The target is a thioesterase domain-containing protein from Methylobacter sp. YRD-M1, possibly a single domain of it.

Target sequence: MINGFPIRVEFEDVDSYKIAHHTKLLAYMERARTLYFRNDGISLKKLPFAILVYQVSMRFIKPAKLFDELIVTAKIRECDGYTFKVDQKIFRDDELLVKAQVVHALQDFTTYEMVLVPDSIINMSGI

Starting 63-residue minibinder: GSISEDDLKAASEYLFKVLSKSKKPRASASADIGDWRVRLTIVYNDKGEMTLTLNFKPIKKKN

Backbone model:
């Protein structure tokens, strides 16, 4: 069993060949990251910073199709001073469809300066 | 400013349409979206699998 966030591909998500658009896969990944951060509950409710996206990389291995039942995973894998990386995968059953990485940075709400990745996020990574 | 996830998805859609007519194994294009310069790069491996990479850089403003 693969742990992650379940998402079903719907009619509005596909082209005329019933293949999901890459922008919809990006949206699924965003939803999964949002839930991943919220479910760990540690810091997002009261933190004085915005989580920004600096890079998204997606490798499309197999297409996602209309009505596929997907599992979207998210795991923090690296914390490098001012950035952290989230590894994400999209599965249909046990079949890998997409492998992705997202690089995040943090910006203070008040000063707008980049901030060091806090221990609360580092602790989510298990590093 | 910062780029929203909605603006990220819109930029990806736009730049991908610009690049989708390319048959090259590696192609790249950029656009300025608000205070951000967004670069989309597409690379195809030997199996024909596409890797799509979005990079975001703040734009410095000067008068």
């Amino acid at each position: 069993m693969i742990n992650g966030f379940p998402i079903r591909v719907e009619f509005e998500d596909v082209d005329s060949y019933k293949i999901a658009h890459h922008t919809k896969l990006l949206a699924y990944m965003e939803r999964a990251r949002t839930l991943y951060f919220r479910n760990d509950g540690i810091s997002l409710k009261k933190l004085p910073f915005a989580i920004l996206v600096y890079q998204v990389s997606m490798r499309f291995i197999k297409p996602a199709k209309l009505f596929d039942e997907l599992i979207v995973t998210a795991k923090i894998r690296e914390c490098d001073g001012y950035t952290f990386k989230v590894d994400q995968k999209i599965f249909r059953d046990d079949e890998l469809l997409v492998k992705a990485q997202v690089v995040h940075a943090l910006q203070d709400f008040t000063t707008y300066e980049m901030v060091l990745v806090p221990d609360s996020i580092i602790n989510m990574s298990g590093i | 400013g910062s780029i929203s996830e909605d603006d990220l998805k819109a930029a990806s859609e736009y730049l991908f349409k610009v690049l989708s007519k390319s048959k090259k194994p590696r192609a790249s294009a950029s656009a300025d979206i608000g205070d951000w310069r967004v670069r989309l790069t597409i690379v195809y491996n030997d199996k024909g699998e596409m890797t799509l990479t979005l990079n975001f850089k703040p734009i410095k403003k000067k008068n």

The site combines a target strand, from Val53 to Phe60, with a helical patch around target His22, Thr23, Leu26 and Ala27. The binder's third strand pairs with the target strand, while its first helix lies against the patch. All structures and outcomes here are computed, with each effect drawn from comparing predicted interfaces rather than from measurement.

Each variant is built on the best design so far, called the reference. Residues belong to the binder unless marked as the target's.

## Variant 1: Branching along the strand

Bearing valine in place of Thr51 and isoleucine in place of both Thr53 and Leu54, the binder is predicted to bind with about unchanged strength. Val51 rests against target Arg59, while Ile53 keeps touching target Gln55 but lacks the hydroxyl that bonded to target Ser57. Position 54 retains its backbone bond to target Val56. Gains and losses may cancel, and the starting design remains the reference.

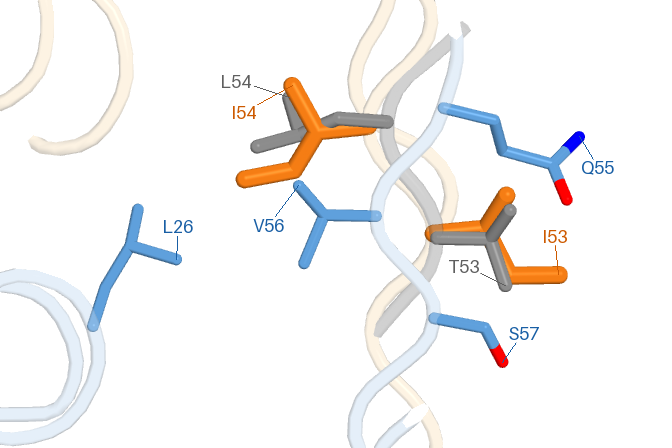
Isoleucine in place of Leu54 and Thr53 near target Gln55, Val56 and Ser57, with old side chains gray, new ones orange and target residues blue. The close-ups each come from a single predicted structure, whose polar contacts are dashed; the text follows the consensus of the predictions, so the two can differ.

## Variant 2: Helix charges

Once leucine in place of Glu5, glutamine in place of Lys9 and arginine in place of Asn55 are introduced, the predicted interaction strengthens. Glu5 forms a salt bridge with target Arg33 but sits near the like-charged target Glu30; leucine instead packs against target Ala27 and Glu30. Position 9 exchanges its salt bridge to target Glu30 for a hydrogen bond to the backbone of target Thr23. On the strand, Arg55 lies against target Gln55, to which asparagine hydrogen-bonds. Relieved repulsion and new packing plausibly outweigh the lost salt bridges. All three substitutions carry forward.

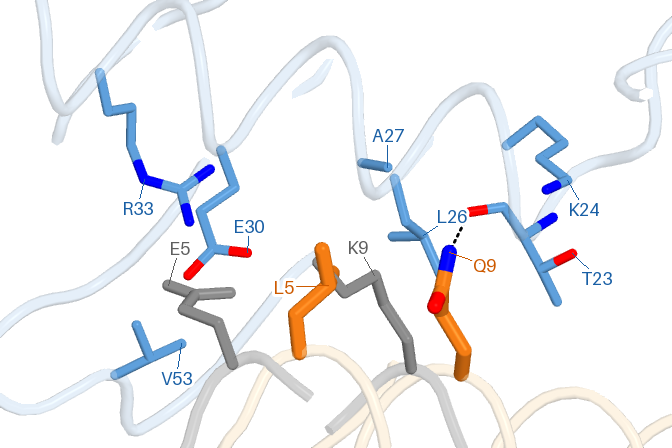
Glutamine in place of Lys9 and leucine in place of Glu5, near target Thr23, Ala27, Glu30 and Arg33.

## Variant 3: Positions 13, 14 and 29

With aspartate in place of Glu13, arginine in place of Tyr14 and lysine in place of Ala29, interaction with the target is predicted to be favoured. Helix position 13 only grazes target His22 and Thr23 in either form, and the other two make no lasting contact, so the contacts do not explain the gain. This becomes the reference.

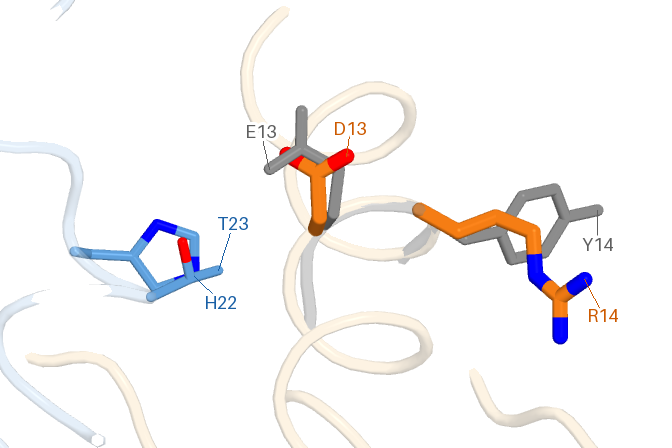
Aspartate in place of Glu13 and arginine in place of Tyr14, with target His22 and Thr23.

## Variant 4: The chain ends and position 12

The variant with leucine in place of Gly1, asparagine in place of Ser2, isoleucine in place of Ser12 and arginine in place of Lys57 is expected to bind more weakly than the reference. Asn2 loses serine's contact with target Leu52 and its bond to the backbone of target Val53. Ile12 trades a hydrogen bond to target His22 for packing against target Thr23, whose backbone no longer bonds to Gln9. Positions 1 and 57 remain peripheral. No single substitution can be blamed.

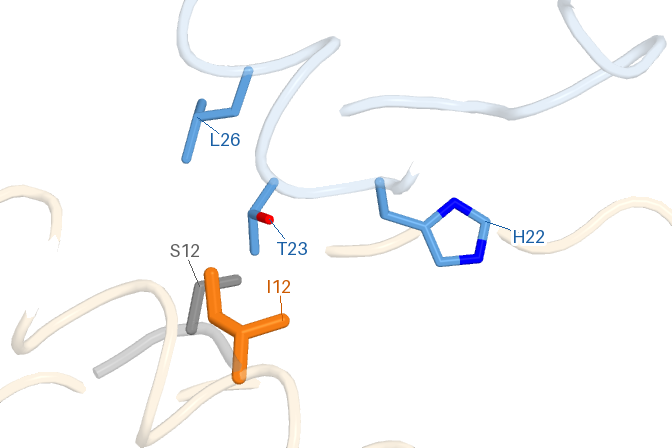
Isoleucine in place of Ser12, near target His22, Thr23 and Leu26.

## Variant 5: Positions 7, 12 and 31

In this model, glutamate in place of Asp7, isoleucine in place of Ser12 and valine in place of Ala31 appear to leave predicted binding about the same. Ile12 again gives up the bond to target His22, this time just brushing target Thr23. Positions 7 and 31 stay off the interface. Serine's hydrogen bond therefore seems dispensable, but the reference stands.

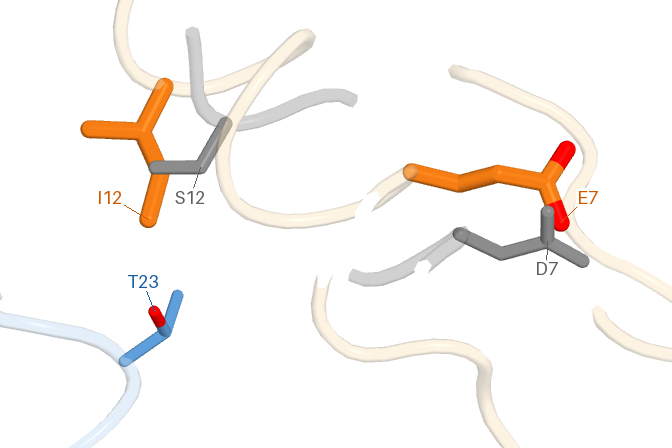
Isoleucine in place of Ser12 and glutamate in place of Asp7, with target Thr23 and the old binder overlaid on the new pose.

## Variant 6: Aromatics and charges

Bearing threonine in place of Phe16, arginine in place of Asn45, phenylalanine in place of Leu52 and aspartate in place of Arg55, the binder is predicted to bind far less strongly. The small Thr16 loses the ring's contact with target His22, and Arg45, on the second strand, brings positive charge near target Arg59. Phe52 keeps leucine's partners, while Asp55 still hydrogen-bonds to target Gln55 but no longer lies against it. Lost packing and repulsion are plausible causes, and nothing is kept.

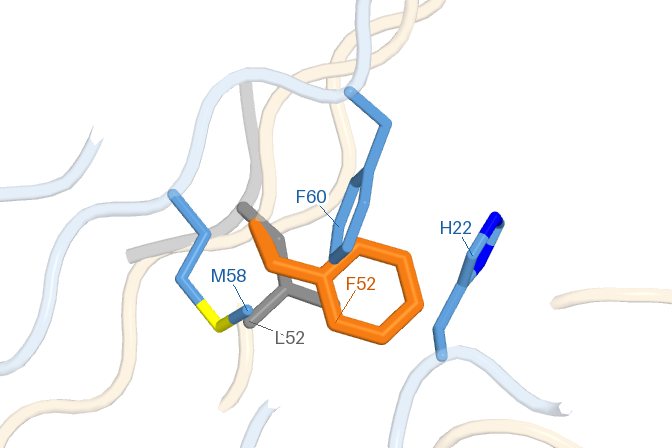
Phenylalanine in place of Leu52, near target His22, Met58 and Phe60.

## Variant 7: Positions 4, 12, 16 and 30

Once aspartate in place of Ser4, isoleucine in place of Ser12, methionine in place of Phe16 and threonine in place of Ser30 are introduced, the modelled interaction strengthens. Ile12 now packs against target His22 where serine offers a hydrogen bond, and Met16 preserves phenylalanine's contact with that ring. Leu5 and Leu8 reach target Thr23 and Gln9 reaches target His21, although Ser2 lets go. Positions 4 and 30 make no stable contact.

Ile12 has now accompanied a loss, a tie and a gain, so its value seems to depend on context, perhaps on a flexible neighbour at 16. All four substitutions enter the reference.

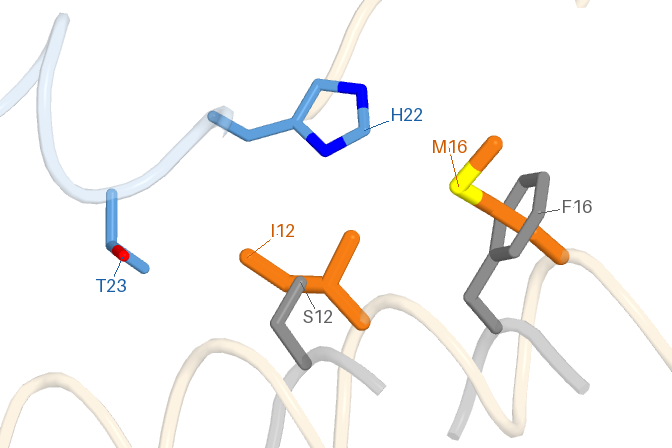
Isoleucine in place of Ser12 and methionine in place of Phe16, near target His22 and Thr23, with the old binder overlaid on the new pose.

## Variant 8: A ring at position 9

With asparagine in place of Gly1, tyrosine in place of Gln9 and leucine in place of Thr53, interaction is predicted to be disfavoured. In the reference, Gln9 hydrogen-bonds to the backbones and side chains of target His22 and Thr23. Tyrosine replaces this network with packing against target Thr23, Leu26 and Ala27, apparently a poor exchange. Position 53 switches from target Gln55 to Ser57, and position 1 stays unengaged.

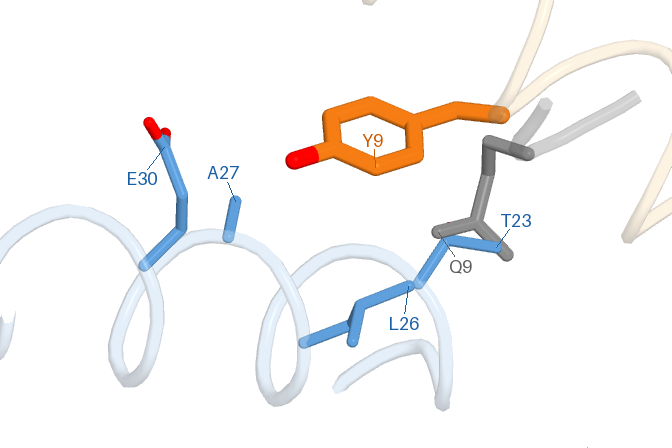
Tyrosine in place of Gln9, near target Thr23, Leu26 and Ala27, with the old binder overlaid on the new pose.

## Variant 9: Position 8 and the early third strand

The variant with tyrosine in place of Leu8, glutamine in place of Met50, valine in place of Thr51 and threonine in place of Leu52 is expected to bind much more weakly. The binder shifts, and Tyr8 loses leucine's contact with target Thr23. Gln50 hydrogen-bonds to target His22 instead of packing there, Val51 meets target Arg59, and Thr52 leaves target Phe60 for Met58. Backbone pairing at 50 and 52 survives, suggesting that the nonpolar side chains matter too.

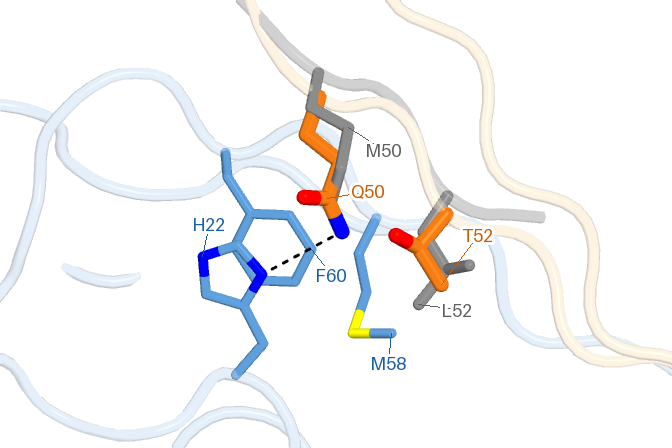
Glutamine in place of Met50 and threonine in place of Leu52, near target His22, Met58 and Phe60.

## Variant 10: Positions 1, 5 and 13

As modelled, glutamate in place of Gly1, isoleucine in place of Leu5 and asparagine in place of Asp13 appear to leave the binder worse at binding. Ile5 touches target Thr23 as leucine does, Asn13 loses only a marginal contact with target His22, and position 1 remains free. The contacts offer no clear cause.

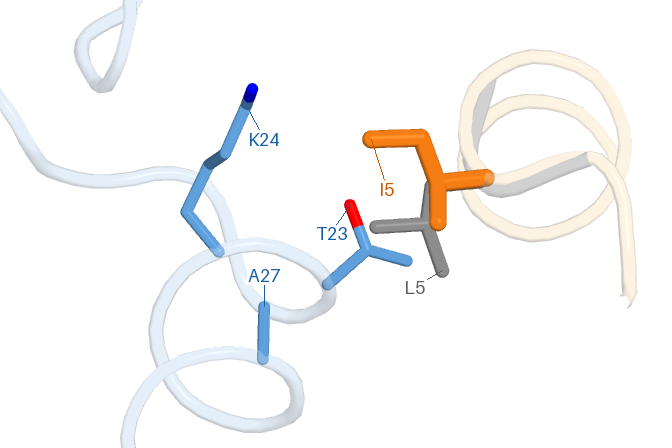
Isoleucine in place of Leu5, near target Thr23, Lys24 and Ala27.

## Variant 11: Charges on the helix and first strand

Bearing aspartate in place of both Leu5 and Gln9, lysine in place of Asp32 and glutamate in place of Ile33, the binder is predicted to bind far less strongly. Asp5 gives up packing against target Thr23 and returns negative charge to the vicinity of target Glu30. The shorter Asp9 touches target Thr23 but makes none of glutamine's hydrogen bonds. Positions 32 and 33 lie outside the interface, though charging Ile33 could unsettle the fold.

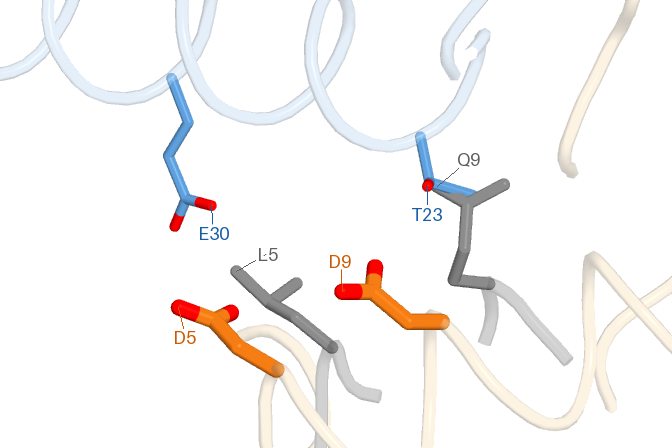
Aspartate in place of Gln9 and Leu5, near target Thr23 and Glu30, with the old binder overlaid on the new pose.

## Variant 12: Tryptophans on the strand

Once isoleucine in place of Thr51 and tryptophan in place of both Leu54 and Phe56 are introduced, the predicted interaction weakens sharply. Ile51 gains packing against target Arg59, as does Trp54 against target Leu26 and Val56. Trp56 bonds to the backbone of target Val53, but phenylalanine's backbone pairing with target Tyr54 is gone, and Lys47 approaches the like-charged target Arg59. The bulky rings may add contact at the expense of strand geometry.

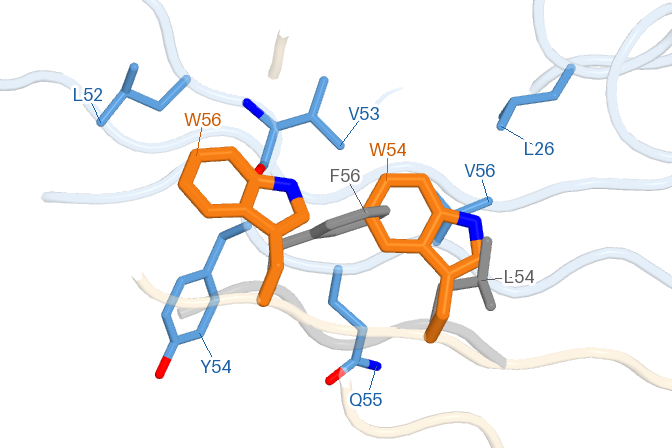
Tryptophan in place of Leu54 and Phe56, near target Leu26, Val53, Tyr54 and Val56.

## Variant 13: Tyrosine and methionines on the strand

With tyrosine in place of Leu52 and methionine in place of both Arg55 and Phe56, interaction is predicted to be strongly disfavoured. The strand slips by two residues: position 52 pairs with target Phe60 instead of Met58, 54 with target Met58, and 56 with target Val56. Tyr52 gains a hydrogen bond to target His22, but Met55 loses the one to target Gln55, and Glu49 loses its salt bridge to target Arg59. The altered register probably contributes to the drop.

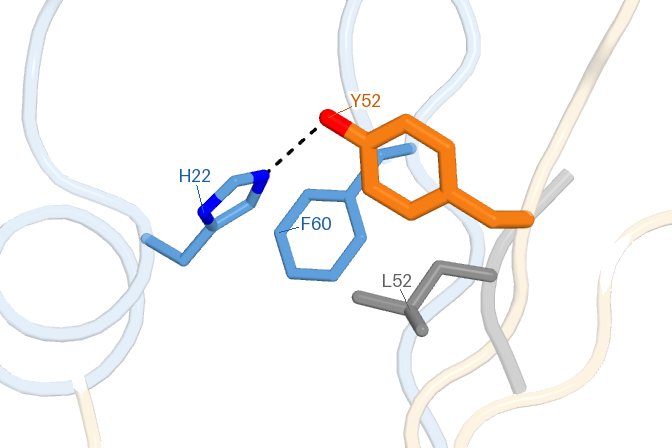
Tyrosine in place of Leu52, near target His22 and Phe60, with the old binder overlaid on the new pose.

## Variant 14: Charges and proline on the strand

The variant with arginine in place of Leu52, proline in place of Arg55 and aspartate in place of Phe56 is expected to bind far more weakly. It cannot be placed reliably on the target, so its contacts are unknown. Charges replace the side chains that cover target Phe60 and Val53, and proline, which lacks a backbone amide hydrogen, replaces a partner of target Gln55. Any of these could disrupt the strand.

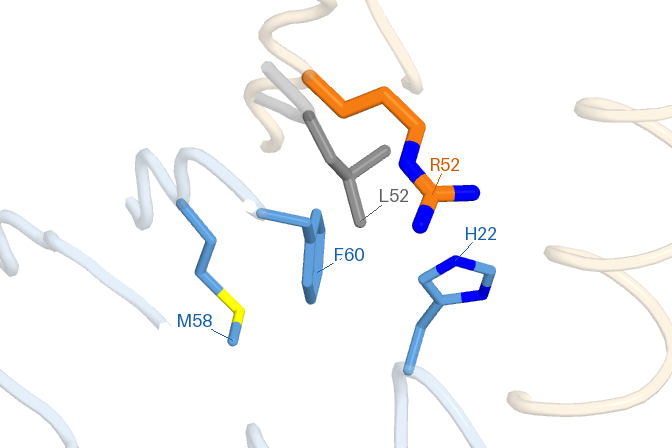
Arginine in place of Leu52, with the variant overlaid on the earlier design's pose near target His22, Met58 and Phe60.

## Variant 15: Exchanging polarity on the helix

As modelled, leucine in place of Gln9, lysine in place of Ile12 and valine in place of Thr53 appear to leave the binder much worse at binding. Leu9 touches target Thr23 but cannot reproduce the amide's hydrogen bonds. Lys12 still lies against target His22, though Met16 no longer does, and Val53 adds contact with target Ser57. As with Tyr9 and Asp9, losing the glutamine network is a likely contributor.

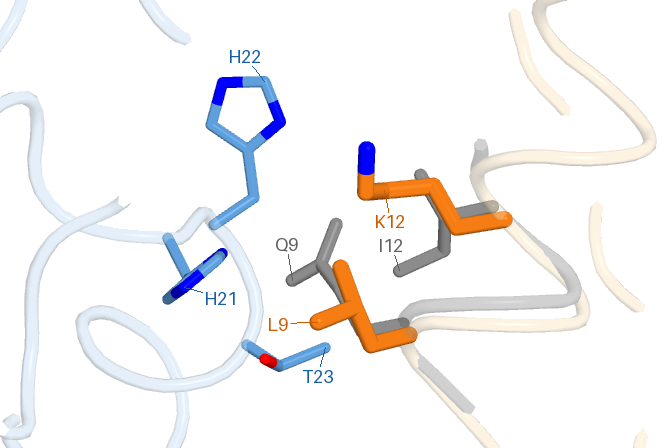
Leucine in place of Gln9 and lysine in place of Ile12, near target His21, His22 and Thr23.

## Variant 16: Resizing the leucines

Bearing tyrosine in place of Leu8, phenylalanine in place of Leu52 and valine in place of Leu54, the binder is predicted to bind far less strongly. Both strand positions keep their backbone bonds, and Phe52 adds packing against target Met58. However, the binder shifts: positions 5 and 8 leave target Thr23, and Asp6 nears target Glu30. Both Tyr8 variants move and fare badly, but both also change Leu52, so the causes cannot be separated.

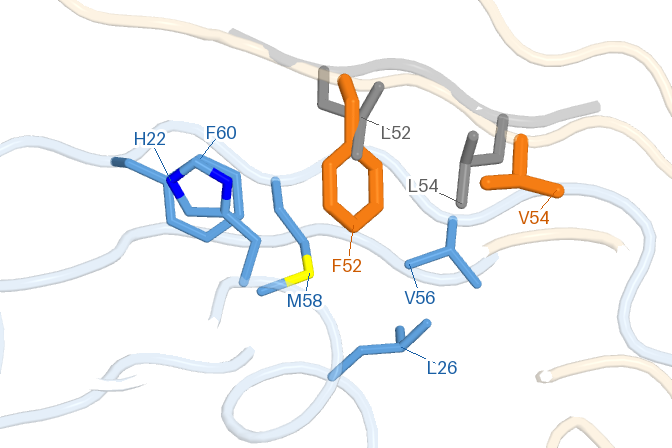
Phenylalanine in place of Leu52 and valine in place of Leu54, near target Val56, Met58 and Phe60.

## Variant 17: Leucine isomers and an amide

Once isoleucine in place of both Leu5 and Leu54 and glutamine in place of Ile12 are introduced, the computed interaction weakens greatly. Ile5 still touches target Thr23, and Ile54 still pairs with target Val56. Gln12 adds a hydrogen bond to target His22, while Gln9 loses its bonds to that residue and to the backbone of target Thr23. The two glutamines may compete for the histidine.

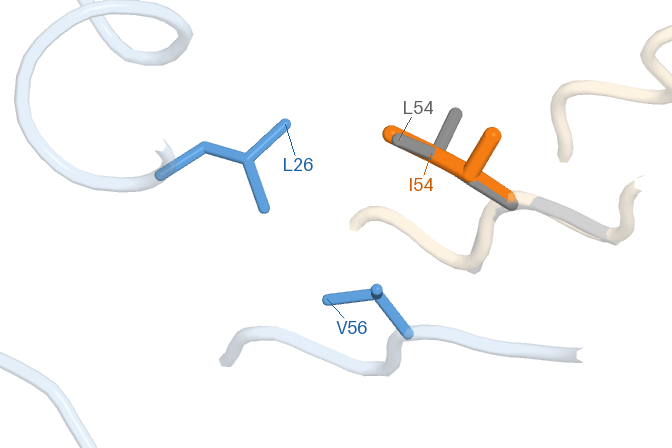
Isoleucine in place of Leu54, near target Leu26 and Val56.

## The resulting design and what the target wants

The best design is variant 7, which also carries the substitutions of variants 2 and 3 and is predicted to bind far better than the start.

Final sequence: GSIDLDDLQAAIDRLMKVLSKSKKPRASKTADIGDWRVRLTIVYNDKGEMTLTLRFKPIKKKN

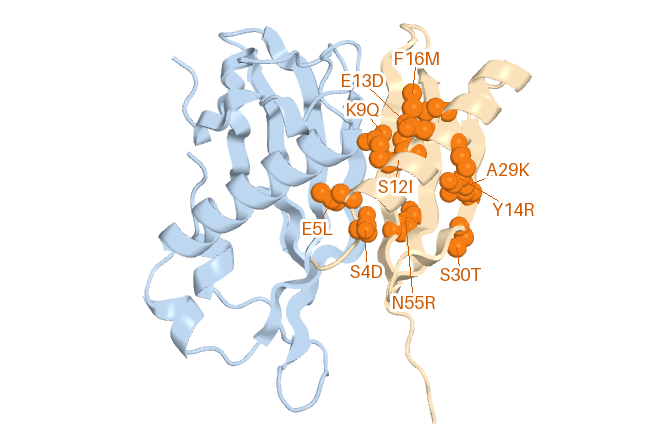
The whole final complex, with the target pale blue, the binder pale orange and side chains that differ from the start as orange spheres.

Because substitutions come in groups, preferences at single positions are inferences. The predictions favour a strand whose Met50, Leu52, Leu54 and Phe56 pair through the backbone with target Phe60, Met58, Val56 and Tyr54, respectively. They favour medium-sized nonpolar side chains at 50, 52 and 54, and phenylalanine against target Val53. Glu49 and Arg55 add polar links to target Arg59 and Gln55.

On the helix, they favour glutamine at 9, hydrogen-bonded to target His22 and Thr23 and flanked by nonpolar residues: Leu5 and Leu8 against the threonine, Ile12 and Met16 against the histidine. Asp13, Arg14 and Lys29 are worth keeping together, although their predicted benefit is unexplained.

The predictions argue against acids near target Glu30, added positive charge near target Arg59, tyrosine at 8, replacing Gln9, and long polar side chains at 12. On the pairing strand, they disfavour proline, as well as larger rings or polar and charged residues at the nonpolar positions.